A tryptophan, the only one in the target, lies beside a methionine and a phenylalanine on a largely helical binding site. The target is an HPt domain-containing protein from an Alphaproteobacteria bacterium, and the binder is a nanobody. All structures and binding effects here are computed, not measured.

Target: MNDGNGKTADGPGAQIFSPPNSVRQKVTGSGGPTPEMLAKADAAIKKMTEDYPSWAINEVDRLGELIQLEADDQKGDQERLKEAYKLSHDMRGQGGSFGYPMITGVAGSFCNFVNSLDAIDGKAVDILQAHVKAMRAVLQNRIAGDGGPIGAKILDGLNKAVAKYAASKG

Starting nanobody: QVQLQESGGGLVQAGGSLRLSCVASGRVPPSMAYVWFRQAPGKERKFVAAILFKLTDYAESVKGRFTISRDNAKNTVHLQMNSLKPEDTAVYYCHSIDREEKAHYWGKGTQVTVSS

Numbering is sequential along each chain, not by an antibody scheme. The starting nanobody is the current lead until a step improves on it.

With I51M and F53P, the binder is predicted to bind less avidly. In CDR2, position 51 only grazes target M48 either way, while proline gives up the phenylalanine's packing against target Q94 and F98. Binder D57 also loses its salt bridge to target K47. Removing the aromatic ring plausibly contributes.

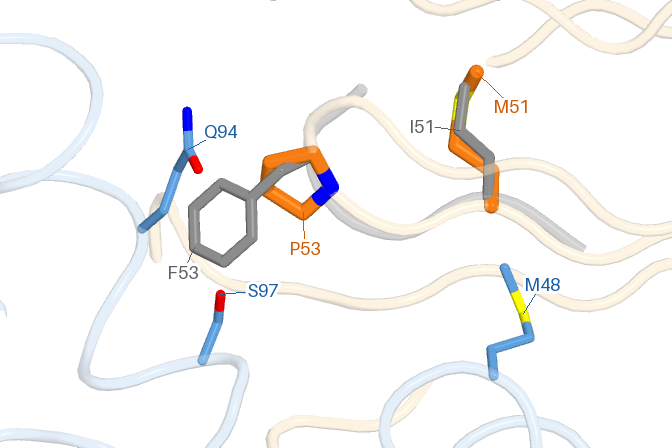
F53P and I51M near target M48, Q94 and S97, with old side chains gray, new ones orange and target residues blue. Here and below, any dashes link polar atoms that lie close in one sampled model; some don't hold up in repeat predictions, and the text doesn't count them.

The modelled outcome of A50G and L55I is essentially no change. In CDR2, glycine still brushes target M48, and isoleucine keeps leucine's contacts with target M48, W55 and F98, adding Y52. One aliphatic side chain seems to serve for the other, and the current lead stays.

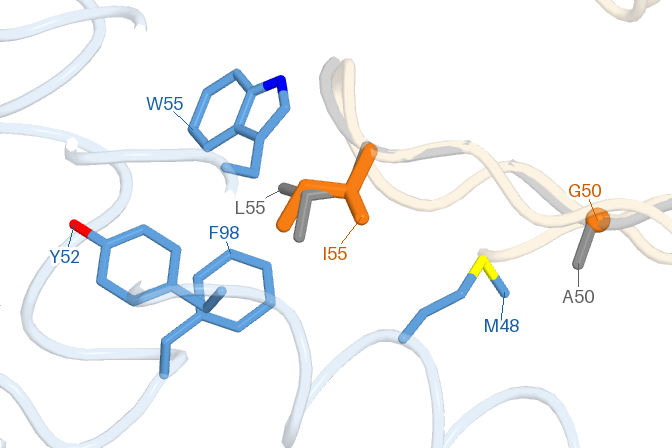
L55I and A50G beside target M48, Y52, W55 and F98.

Set against the current lead, the L55D and I97P variant is expected to bind far more weakly. No reliable pose emerges. A charge against the target's hydrophobic patch could be costly, as could a backbone-constraining proline where CDR3 meets target A41.

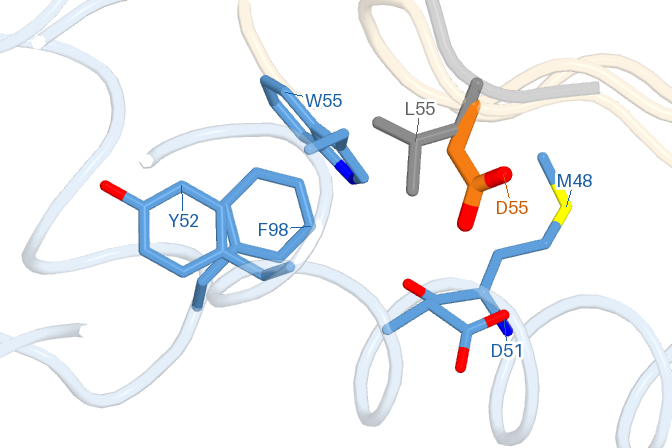
L55D with target M48, D51, Y52, W55 and F98.

With I97L and K102R in CDR3, predicted binding is about as before, and neither is kept. Leucine retains target A41 and adds D42, while arginine only skims target R24, where lysine had no steady partner. Both preserve their side-chain chemistry.

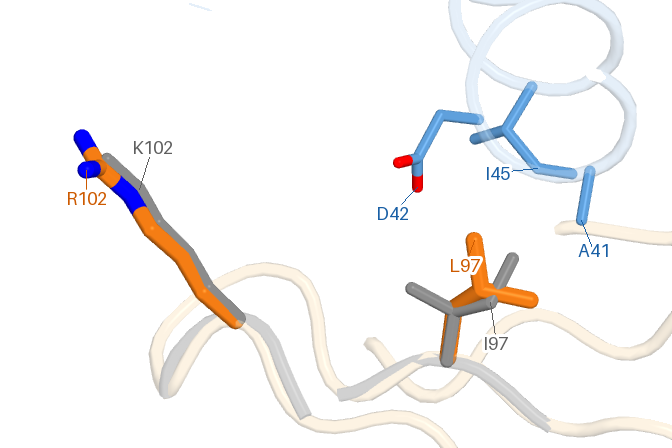
I97L and K102R, shown with target A41, D42 and I45.

For L55Q and T56S, computed engagement is about level, so the current lead stands. Glutamine keeps only target W55 of leucine's partners, and position 56 still grazes target M48. Binder L52 now reaches that methionine, perhaps compensating. Position 55 apparently tolerates a neutral polar group.

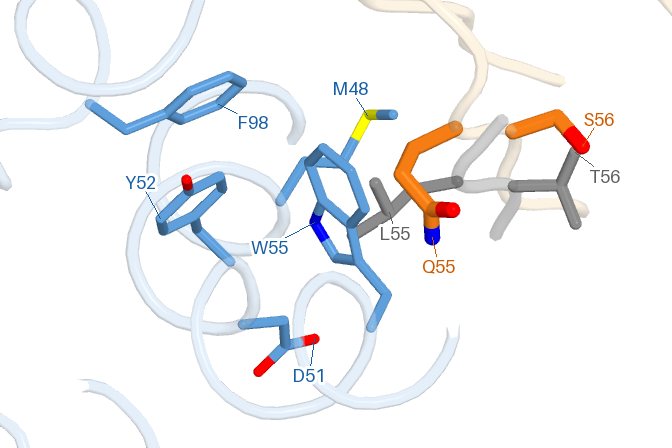
L55Q and T56S near target M48, W55 and F98.

The A33Y and L55I variant binds far more weakly than the current lead in the prediction. The CDR1 tyrosine keeps target I45, adds M48 and hydrogen-bonds to the backbone of A44 and I45, while isoleucine preserves leucine's contacts. However, the pose moves and binder K54 loses its salt bridge to target E59. Tyrosine may be too bulky here.

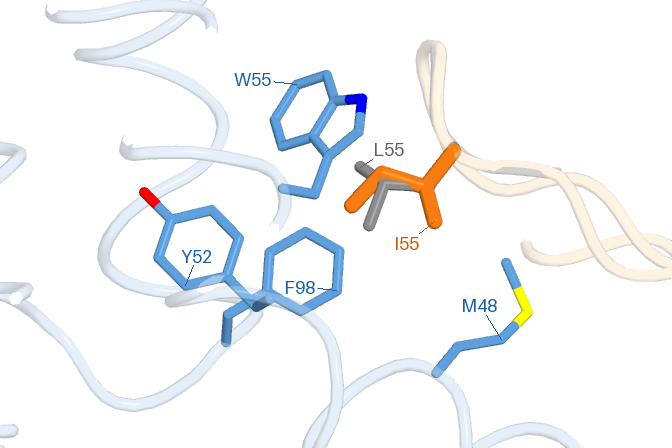
L55I against target M48, Y52, W55 and F98.

With L55D and R99Y, the binder is expected to bind far less avidly. The complex cannot be placed with confidence. Arginine had hydrogen-bonded to the backbone of target S97, so either replacement could matter, though a second large loss involving aspartate suggests that position 55 resists negative charge.

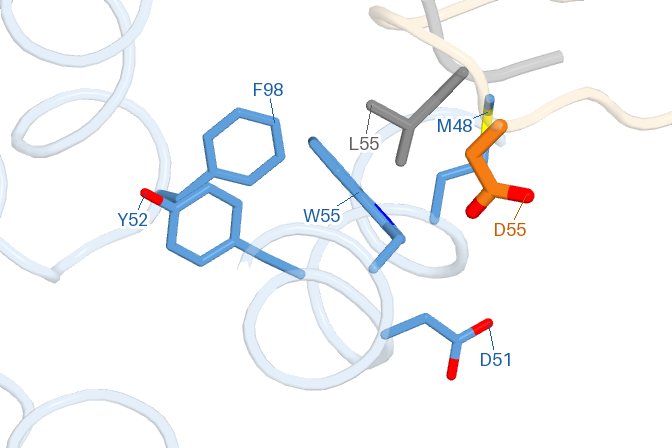
L55D amid target M48, D51, W55 and F98.

The predicted outcome of K54Y and I97R is a loss. Tyrosine still lies against target W55 but cannot form lysine's salt bridge to E59. Arginine trades target A41 for I45 and a salt bridge to D42, apparently too little to compensate.

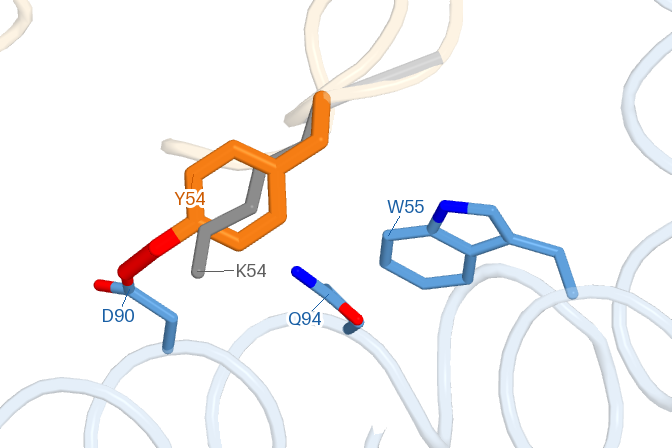
K54Y near target W55, D90 and Q94.

Beside the current lead, the L55W and H95K variant is computed to bind far more weakly. It has no trustworthy pose to inspect. Tryptophan may overfill leucine's space, and lysine brings a charge to where histidine rested on target P33.

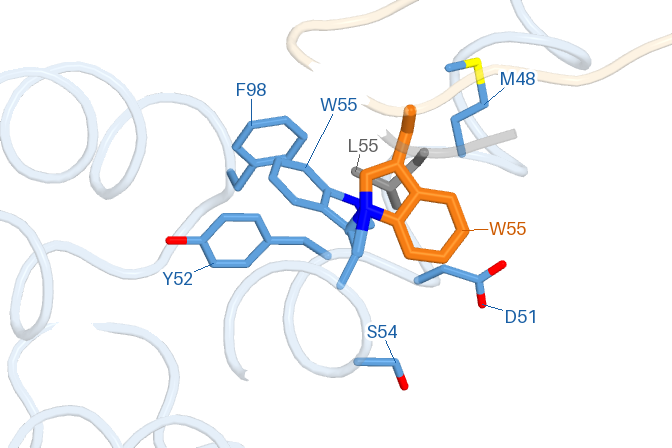
L55W with target M48, Y52, W55 and F98.

With A50H and I97V, the modelled binder holds the target less avidly. Histidine presses on target A44, I45 and M48, where alanine made little contact, and the shorter valine nearly lets go of A41. The salt bridge from binder D57 to target K47 disappears, so the added bulk may displace the binder.

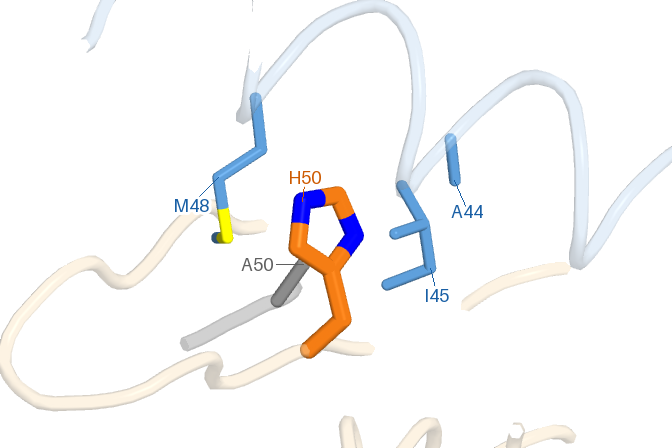
A50H facing target A44, I45 and M48.

The outcome of L52F and D57L for predicted engagement is an improvement. Phenylalanine extends position 52 from target F98 alone to I45 and M48 as well. Leucine gives up the salt bridge to target K47 and packs against A44, K47 and M48. Broader hydrophobic coverage by CDR2 seems to outweigh the lost charge pair, and this variant becomes the current lead.

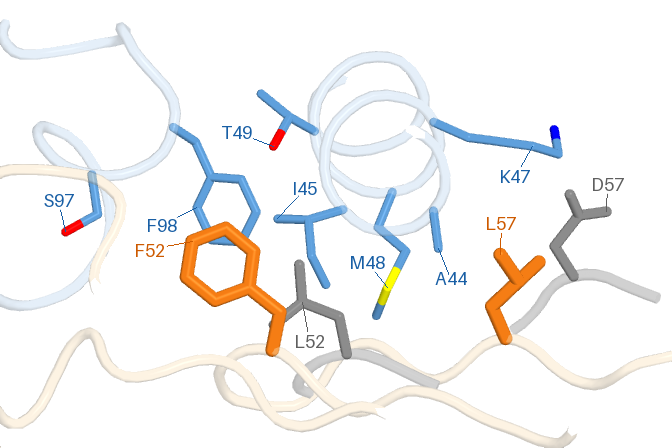
L52F and D57L along target A44, I45, K47, M48 and F98.

The S31N and H104T variant is expected to bind more weakly than the current lead. Asparagine loses a faint CDR1 contact with target S97. In CDR3, threonine keeps target L38 but lacks the hydrogen bonds to D42 and the V23 backbone, and binder R99 releases target T49. Those missing bonds may explain the decline.

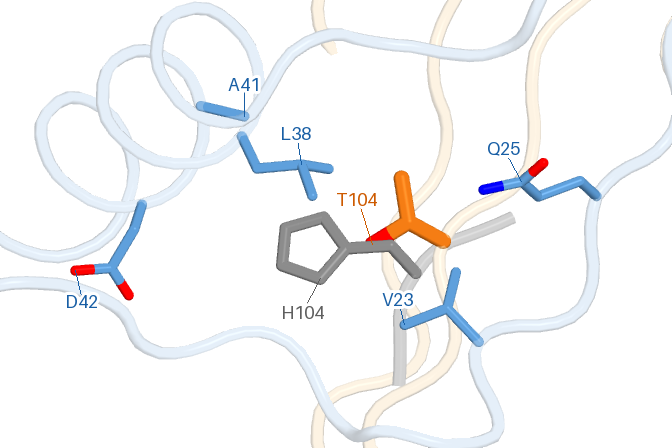
H104T near target V23, L38 and D42.

With A50D and R99L, predicted binding is far less avid. Aspartate sits against target I45 and M48, nonpolar neighbours that probably offer little for the water it must shed. Leucine retains target I45 but cannot make arginine's hydrogen bond to T49.

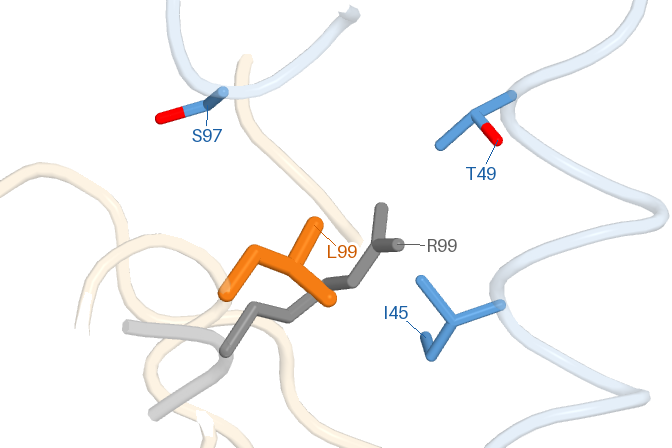
R99L beside target I45, T49 and S97.

The computed outcome of F52Y and A103T is no appreciable change, and neither is carried forward. Tyrosine covers target I45, M48 and F98 as phenylalanine does, suggesting that the hydroxyl is tolerated. Position 103 stays peripheral, now brushing target R24 as well as V23.

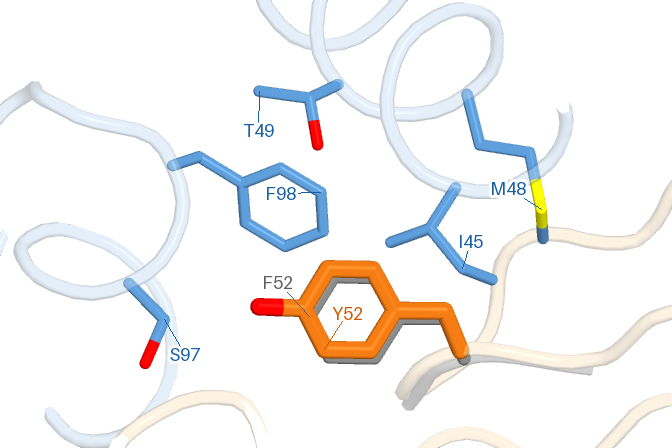
F52Y against target I45, M48 and F98.

Compared with the current lead, the F52E and A103F variant is predicted to bind more weakly. Glutamate loses target I45 and puts a charge beside M48 and F98, probably a poor match. The new phenylalanine reaches target R24 and K26 without rescuing the pair.

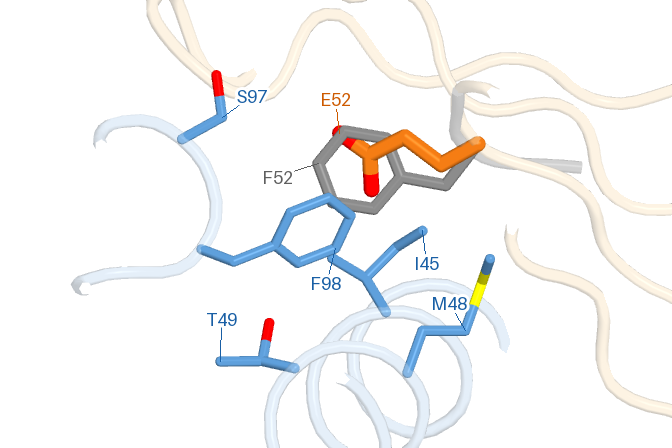
F52E with target I45, M48 and F98.

With F53Y and H104D, the binder is modelled as binding far less avidly. Tyrosine keeps the ring contacts and adds a hydrogen bond to target S97. Aspartate gains a salt bridge to target R24 but loses the bonds to V23 and D42, while binder K54 parts from target D90. An acid near target D42 may be unfavourable.

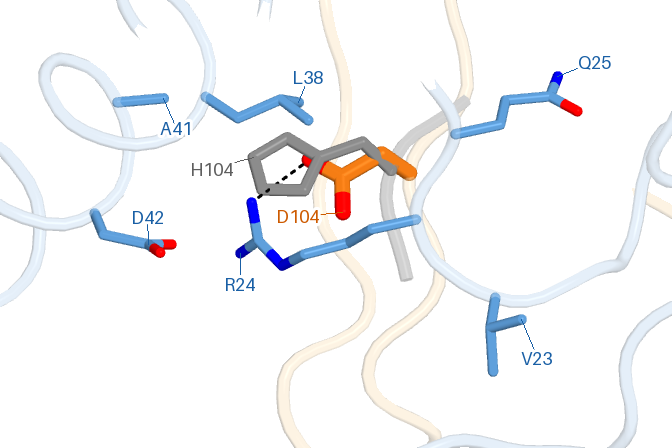
H104D among target V23, R24, L38 and D42.

For A33V and F53Y, the predicted outcome is an improvement, and both enter the current lead. Valine offers target I45 a slightly larger nonpolar group than alanine. Tyrosine keeps target Q94, S97 and F98 while adding hydrogen bonds to S97 and the G93 backbone. Either replacement could drive the gain, which also casts suspicion on H104D in the previous step.

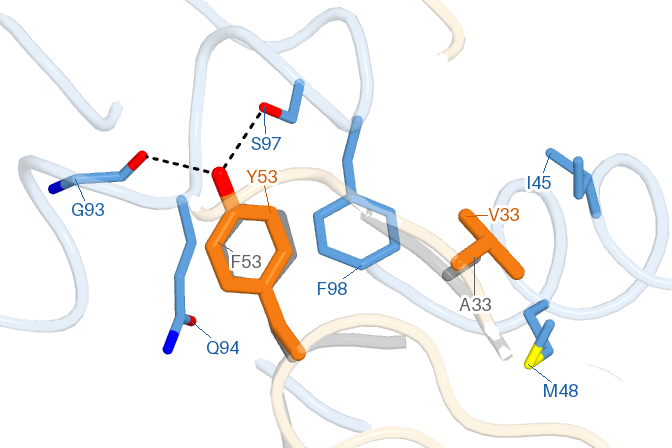
F53Y and A33V near target I45, G93, Q94, S97 and F98.

The Y53W and Y105Q variant is expected to bind more tightly than the current lead, and takes its place. Tryptophan exchanges the hydrogen bond to target G93 for packing, retaining Q94, F98 and the bond to S97. Position 105 has no stable contact before or after, so the broader ring is the likelier cause, though it is not tested alone.

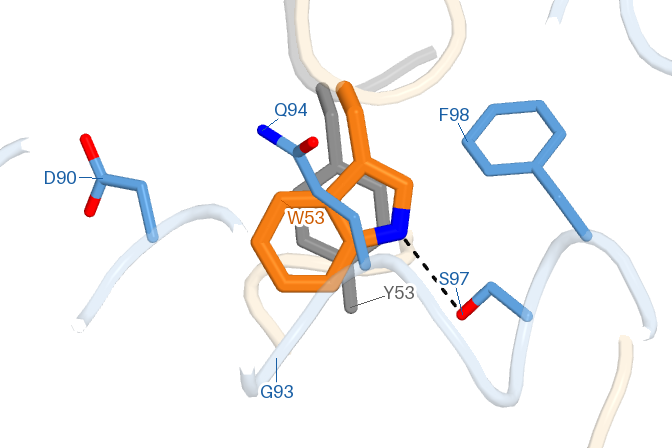
Y53W over target G93, Q94, S97 and F98.

The best design overall carries A33V, L52F, F53W, D57L and Y105Q. It is predicted to bind far better than the start, with a confidently modelled interface.

Final nanobody: QVQLQESGGGLVQAGGSLRLSCVASGRVPPSMVYVWFRQAPGKERKFVAAIFWKLTLYAESVKGRFTISRDNAKNTVHLQMNSLKPEDTAVYYCHSIDREEKAHQWGKGTQVTVSS

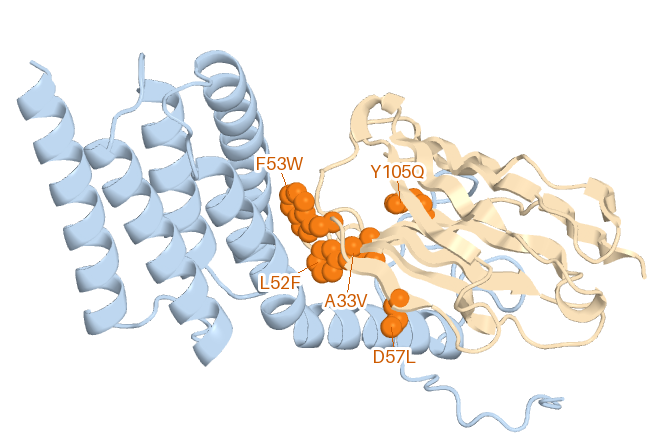
The whole final complex, with the target pale blue, the binder pale orange and side chains that differ from the start as orange spheres.

The predictions favour a largely hydrophobic CDR2. That means an aromatic ring at binder position 52 spanning target I45, M48 and F98, a broad ring with a hydrogen-bond donor at 53 beside target G93 and S97, and leucine at 57 along target A44, K47 and M48. Binder position 55 suits a medium-sized, uncharged side chain, and 33 a small nonpolar one. Around this core, binder K54 pairs with target E59 and D90, binder R99 bonds to the target S97 backbone, and binder H104 rests on target L38. Framework residues F37, F47 and W106 cover the target from G32 to A44.

Since replacements come in pairs, the cautions are inferences. The predictions disfavour acids at binder positions 50, 52, 55 and 104, bulky rings at 33, 50 and 55, and proline at 53 or 97.